# A minibinder against Borreliella burgdorferi single-stranded DNA-binding protein

The binder covered a surface of strands and adjoining loops on the single-stranded DNA-binding protein of Borreliella burgdorferi, where aromatic and aliphatic side chains lay among charged ones. It also touched the target's acidic C-terminal tail. The starting design had 88 residues and made most of its contacts through its long first helix.

Target sequence: MADINSLVLSGRLTRDSELSYTESGMAVLRFSIANNRRMKKNDEWIDYPQYFDCVIFSKRAESLNDYLKKGKQVVVSGSLKYESWQDRNTGDKRSKVNIFVDNLQMFSSGSNTIQMQDSDVNSLTNHKKEDVVKDIDIVDDKFSEDIPF

Starting binder: SEEYDEGEEEYMRESADIRSTLDEIKALARKFRKTGDEKILEEIKELLRELKEKLPKGMRPYLKTKKDGSIYLHDYDGKIYLLRKPKQ

The two are predicted to dock like this:
């Protein structure tokens, strides 16, 4: 009997997905999602983001690449895949867990669609929507601090 | 018993090789930061060129050199590592 390995996570892409191909030509789509949790610290609720690397294979990888952009909200379901290797220089065992995605659903929140927040035609406010919130130039070169590996 | 996709197994092998190369780049970056040895920097550059043939733009690290002499290694996930401090 095989052990259970199944998960469902929601989150937002941290950056645009990246498409590549294996040597045999299988499409591979890589992306990372930020899963934002709430946790109590000093009697205050704070955001606690966690980051998970995801992989989609084959035909879906190619079709999804154009839609999976930074900030896109998704729900993924799939399994955890454990990868291990040895560090060439130290001989230490290294490992990483990725999510191999079986199913993915995209949501329009916080992206380019205004329909879900603006569907009330009876709204009293004008429909001058701000549609470039994700299009912020927050590029910051404050990363001058030393970050050891 | 469940059969793994041969394509997934190929991906896992290729990923392990790339991960090993990334580990070597990071180890060399630490050595360069301690020593300033330009030969080590050239080794890093060679490994980065090797990754360029295997990974698309946006999935591989790159070096950024600023006018103040500082050097940074930008990882593909947005992490940035300082390799050489700016001159005072």
């Amino acid at each position: 009997m095989a052990d259970i390995n199944s998960l469902v996570l929601s989150g937002r892409l941290t950056r645009d997905s990246e498409l590549s191909y294996t040597e045999s030509g299988m499409a591979v789509l890589r992306f990372s999602i930020a899963n934002n949790r709430r946790m109590k610290k000093n009697d205050e609720w704070i955001d606690y983001p966690q980051y998970f690397d995801c992989v989609i294979f084959s035909k879906r990888a190619e079709s999804l690449n154009d839609y999976l952009k930074k900030g896109k909200q998704v729900v993924v379901s799939g399994s955890l895949k454990y990868e291990s290797w040895q560090d060439r220089n130290t001989g230490d065992k290294r490992s990483k867990v990725n999510i191999f995605v079986d199913n993915l659903q995209m949501f329009s929140s916080g992206s380019n669609t205004i329909q879900m927040q603006d569907s009330d035609v009876n709204s009293l406010t004008n429909h001058k929507k701000e549609d470039v919130v994700k299009d912020i130039d927050i590029v910051d070169d404050k990363f001058s601090e030393d970050i050891p590996f | 018993s469940e059969e793994y996709d041969e394509g997934e197994e190929e991906y896992m092998r290729e990923s392990a090789d790339i991960r090993s190369t990334l580990d070597e780049i990071k180890a060399l970056a630490r050595k360069f930061r301690k020593t300033g040895d330009e030969k080590i920097l050239e080794e890093i550059k060679e490994l980065l060129r090797e990754l360029k043939e295997k990974l698309p733009k946006g999935m591989r690290p790159y070096l950024k050199t600023k006018k103040d002499g500082s050097i940074y290694l930008h990882d593909y996930d947005g992490k940035i590592y300082l390799l050489r401090k700016p001159k005072q």

The structures and binding effects described here, however plausible, were computed rather than measured.

Round 1. The predicted change in binding for T21D+K26L was a large increase over the starting design. In the binder's first helix, Thr21 had only grazed target Arg88, whereas Asp21 formed a salt bridge with it. Binder Lys26 had rested against target Phe149, but Leu26 had no lasting contact. The new charge pair was a plausible source of the gain, although the pose also shifted and neither mutation was tested alone. This variant became the current lead.

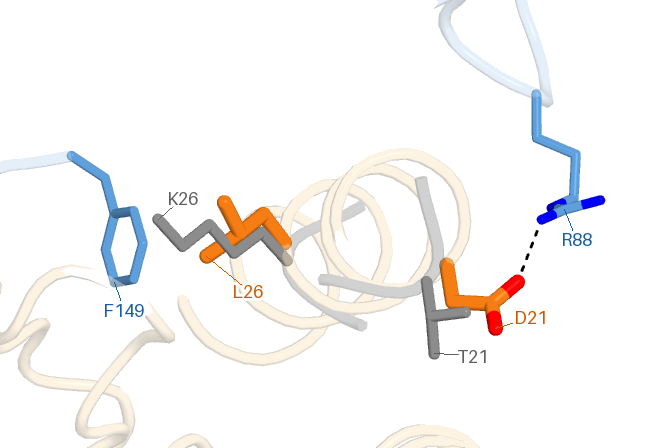
T21D+K26L near target Arg88 and Phe149, with old side chains in gray, new ones in orange and target residues in blue. In every panel, a dashed line is a polar contact in that particular model; the text counts only contacts that most of the models share.

Round 2. Once E14H+K67Y was introduced, the modelled interaction weakened relative to the current lead. Binder Glu14, in the first helix, had touched target Thr22 and hydrogen-bonded to the backbone of target Glu23, and His14 kept neither contact. Binder loop position 67 had no steady partner before or after. The backbone bond may have been worth more than any repulsion between the two glutamates. Both mutations were dropped.

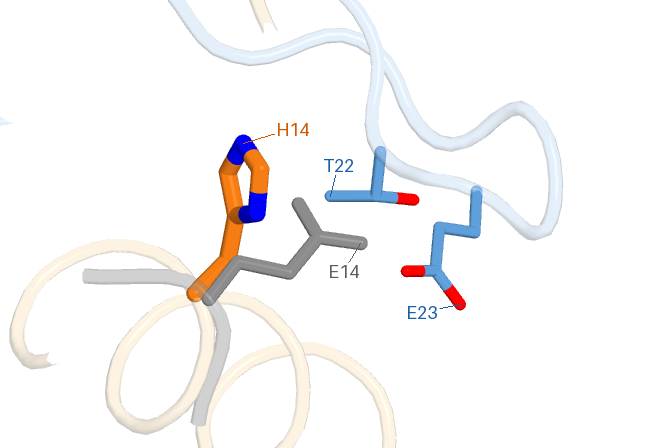
E14H beside target Thr22 and Glu23.

Round 3. According to the prediction, the E8R variant bound the target better than the current lead. Arg8, early in the binder's first helix, lay against target Phe57 and Phe100 just as Glu8 had. The pose shifted, bringing binder Tyr4 onto target Phe57 and Ser58. That added contact may have helped, and arginine's flat, cationic head generally suits aromatic faces better than a carboxylate does. E8R was carried forward.

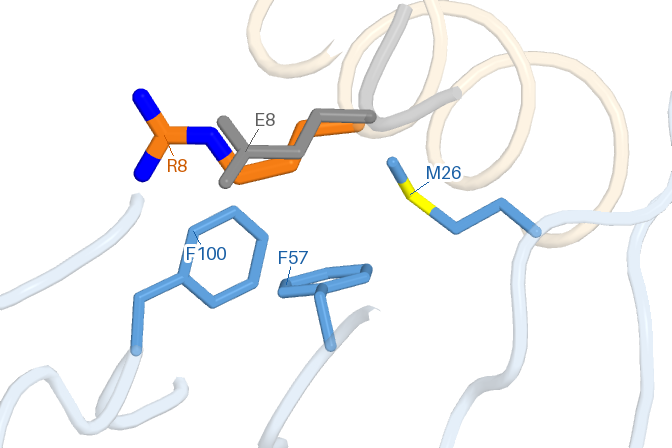
E8R with target Met26, Phe57 and Phe100.

Round 4. After R19W, the binder was expected to bind far more loosely. Arg19, midway along the binder's first helix, had fitted against target Glu83, Trp85 and Lys96 and formed a salt bridge with that glutamate. The tryptophan variant could not be placed reliably on the target. Its double ring may have been too bulky for the site, but no dependable contacts were available to confirm this. The current lead stayed.

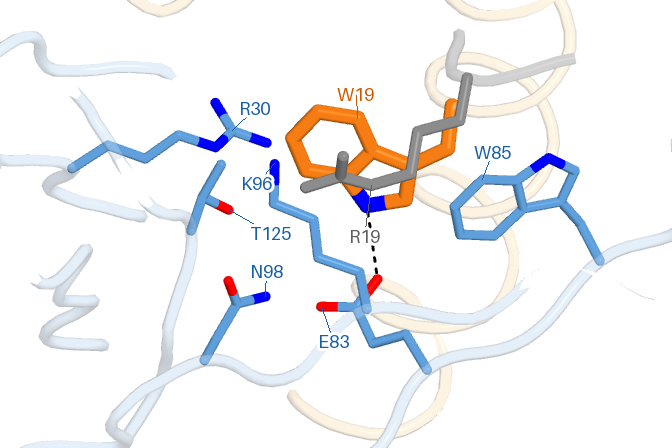
R19W among target Arg30, Glu83, Trp85 and Lys96.

Round 5. When R19L+Y76W was applied, predicted binding stayed about flat. Binder Leu19 gave up the salt bridge but still touched target Trp85 and Lys96, reached target Phe149, and no longer put a positive charge near target Arg30. In a binder loop, Trp76 reproduced Tyr76's packing and backbone hydrogen bond with target Arg30. Gains and losses may have cancelled, and neither mutation was kept.

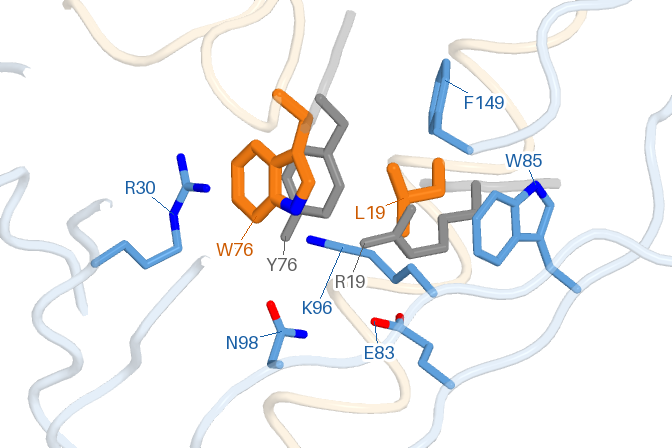
R19L+Y76W with target Arg30, Glu83, Trp85, Lys96 and Phe149.

Round 6. The computed change in binding for R19M was a decrease. In a shifted pose, binder Met19 touched only target Trp85, losing arginine's contacts with target Glu83 and Lys96. Removing the charge near target Arg30 apparently did not pay when the replacement engaged so little of the site. The current lead was unchanged.

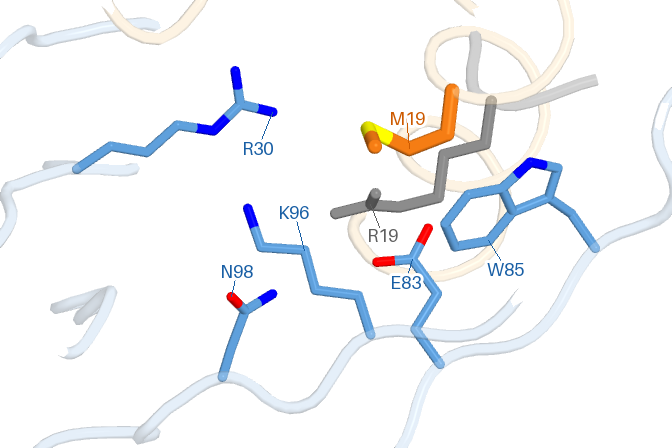
R19M among target Arg30, Glu83, Trp85 and Lys96.

Round 7. Once A16S+L55Y+K57R+L82P was introduced, the predicted interaction strengthened. Binder Ala16 had only brushed a target strand, whereas Ser16 hydrogen-bonded with its Glu83 and the backbone of its Ser84. Two previously unengaged binder loop positions joined in: Tyr55 touched target Glu23, and Arg57 lay against target Tyr21 and Glu23, pairing backbones with that tyrosine. Pro82, in the binder's third strand, grazed target Phe143, while leucine had made no steady contact. The added hydrogen bonds probably helped, but no single mutation could be credited. All four were carried forward.

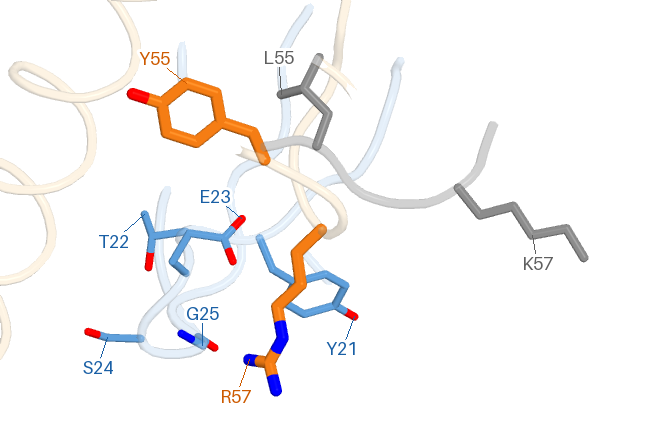
L55Y+K57R beside target Tyr21 through Gly25, with the old binder laid onto the new pose.

Round 8. After E10Y+S16W, the binder was predicted to bind much more loosely. Binder Glu10 had hydrogen-bonded to target Thr22 and Ser24 and the nearby backbone, while binder Ser16 had bonded to target Glu83 and Ser84. No trustworthy pose emerged for the variant. Large rings at these two helix positions may have disrupted close polar contacts, though their effects could not be separated. Both were discarded.

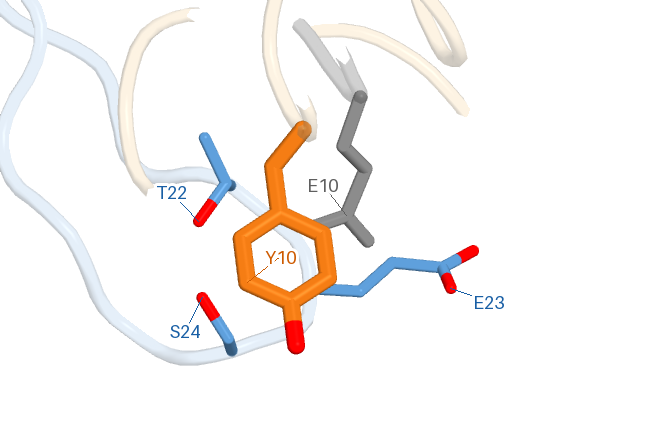
E10Y beside target Thr22, Glu23 and Ser24.

Round 9. When D23Q+I80Y was applied, modelled binding went down. In the binder's first helix, Asp23 had made a salt bridge with target Arg94 and a hydrogen bond to target Trp85. Gln23 replaced these with a hydrogen bond to that arginine. In the binder's third strand, Ile80 had paired backbones with target Asp137 and Val139, whereas Tyr80 merely leaned on target Ile136 and Val139. Either loss could have explained the decline, and the current lead stayed.

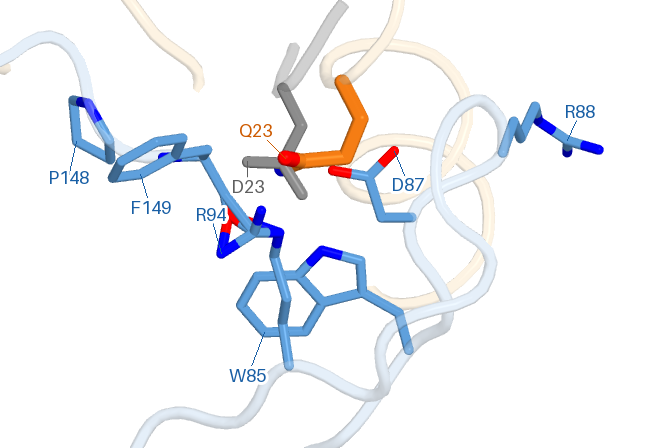
D23Q with target Trp85, Asp87, Arg88 and Arg94.

Round 10. According to the prediction, the R19Y+M59K variant bound better than the current lead. Binder Tyr19 lost the salt bridge to target Glu83 but lay against that residue and target Trp85 and Lys96. It also hydrogen-bonded to target Arg30, where arginine had presented a like charge. Binder loop residue Met59 had touched target Arg30, while Lys59 only skimmed target Glu18. A neutral ring with a hydroxyl plausibly suited this partly basic site, although R19Y was not tested alone. Both mutations were kept.

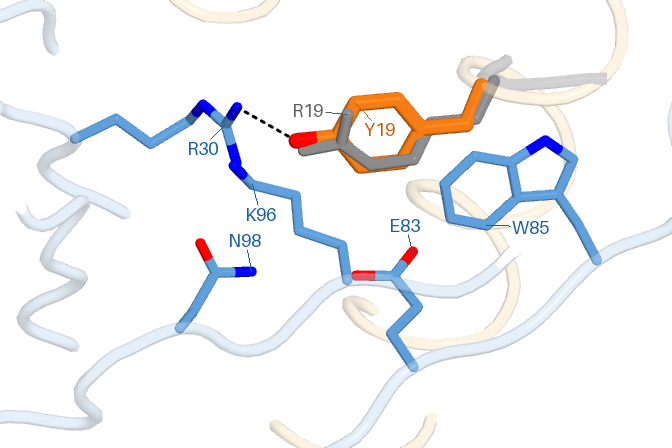
R19Y among target Arg30, Glu83, Trp85 and Lys96.

Round 11. The predicted change in binding for K64R+K79R was a large decrease. In the binder's first strand, Lys64 had lacked a steady partner, and Arg64 formed a salt bridge with target Asp141. In its third strand, position 79 left target Val139 for Asp53 and Ile147. The pose shifted, and the first helix lost bonds to target Arg30, Glu83 and Arg88. The new charge pairs may have favored a placement that cost the helix too much. Neither mutation was retained.

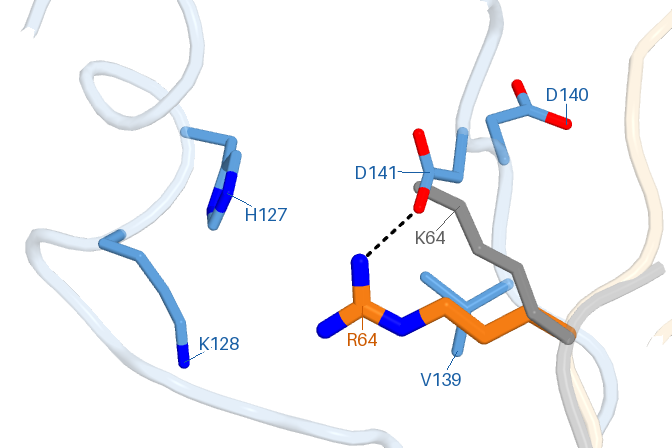
K64R near target Lys128, Val139 and Asp141, with the old binder laid onto the new pose.

Round 12. Once E14Y+K31L+R33Y+R57T was introduced, the computed interaction weakened sharply. In the binder's first helix, Tyr14 lost the contacts with target Thr22 and Glu23, Tyr33 lost target Phe149, and position 31 remained unengaged. Binder Thr57 scarcely reached target Tyr21 and no longer paired with its backbone. The pose shifted, and these losses may have compounded one another. All four mutations were dropped.

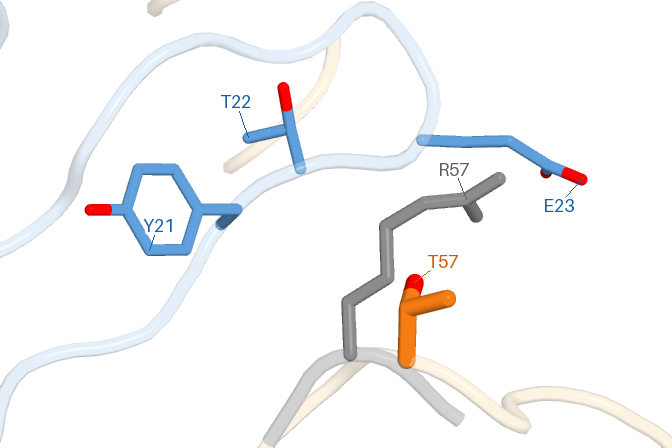
R57T beside target Tyr21, Thr22 and Glu23.

Round 13. According to the prediction, the E10T+M12H+D23M+R60E variant bound far worse than the current lead. Binder Glu10 and Asp23 had held polar anchors, binder Met12 had covered target Glu83 and Phe100, and binder loop residue Arg60 had formed a salt bridge with target Glu18. The variant had no reliable placement, so its contacts could not explain the result. Disturbing several anchors at once was a likely cause, and the current lead stayed.

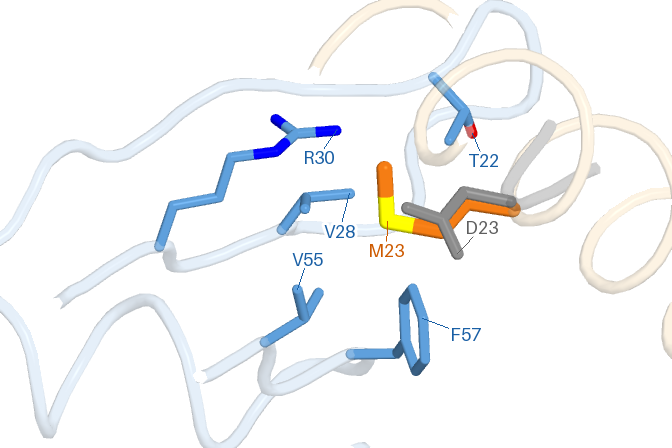
D23M with target Thr22, Val28, Arg30, Val55 and Phe57, the old binder laid onto the new pose.

Round 14. After S15T+G78Q, the binder was expected to bind far more loosely. Binder Thr15 preserved serine's hydrogen bond to target Glu83. In the binder's third strand, Gly78 had hardly touched the target, whereas Gln78 engaged target Arg15, Asp16 and Glu18. The pose shifted, and the first helix lost other contacts with target Arg30 and Glu83. Extra bulk at either position may have displaced it, and the pair was rejected.

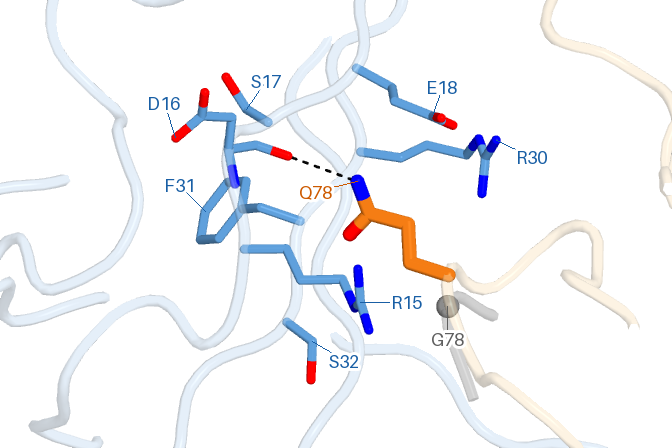
G78Q near target Arg15, Asp16, Glu18 and Arg30, with the old binder laid onto the new pose.

The best design overall came from round 10 and carried E8R+A16S+R19Y+T21D+K26L+L55Y+K57R+M59K+L82P. It was predicted to bind far better than the starting design, with a confidently modelled interface.

Final binder: SEEYDEGREEYMRESSDIYSDLDEILALARKFRKTGDEKILEEIKELLRELKEKYPRGKRPYLKTKKDGSIYLHDYDGKIYPLRKPKQ

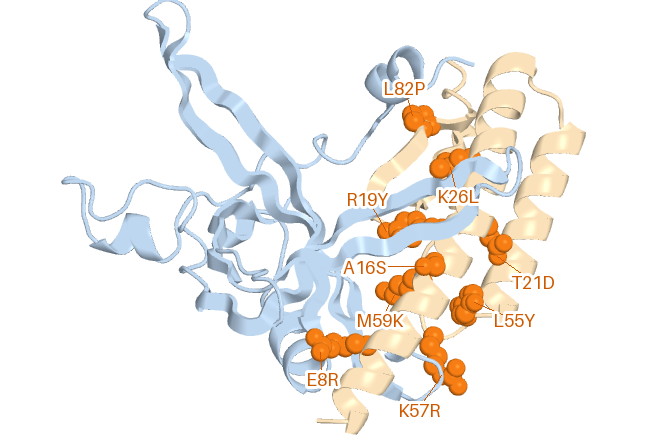
The final complex, with the target in pale blue, the binder in pale orange and side chains that differ from the start as orange spheres.

The predictions favored an interface carried by the binder's first helix. Its Tyr4, Arg8, Tyr11 and Met12 offered rings or long side chains to the patch around target Phe57 and Phe100. Binder Glu10 and Glu14 supplied hydrogen bond acceptors to target residues 22 to 24, while binder Asp17, Asp21 and Asp23 paired with target Arg88 and Arg94. Small serines at binder positions 15 and 16 suited the approach to target Glu83. At binder position 19, the favored design had tyrosine, which combined packing with a hydrogen bond.

Beyond the helix, the predictions favored keeping the backbone pairing of binder Arg57 with target Tyr21, and of binder Ile80 with the target's tail. They disfavored tryptophan or methionine at binder position 19. They also disfavored combinations that removed the helix's acidic anchors, added bulk at binder positions 15, 16 or 78, or gained outlying salt bridges at the helix's expense.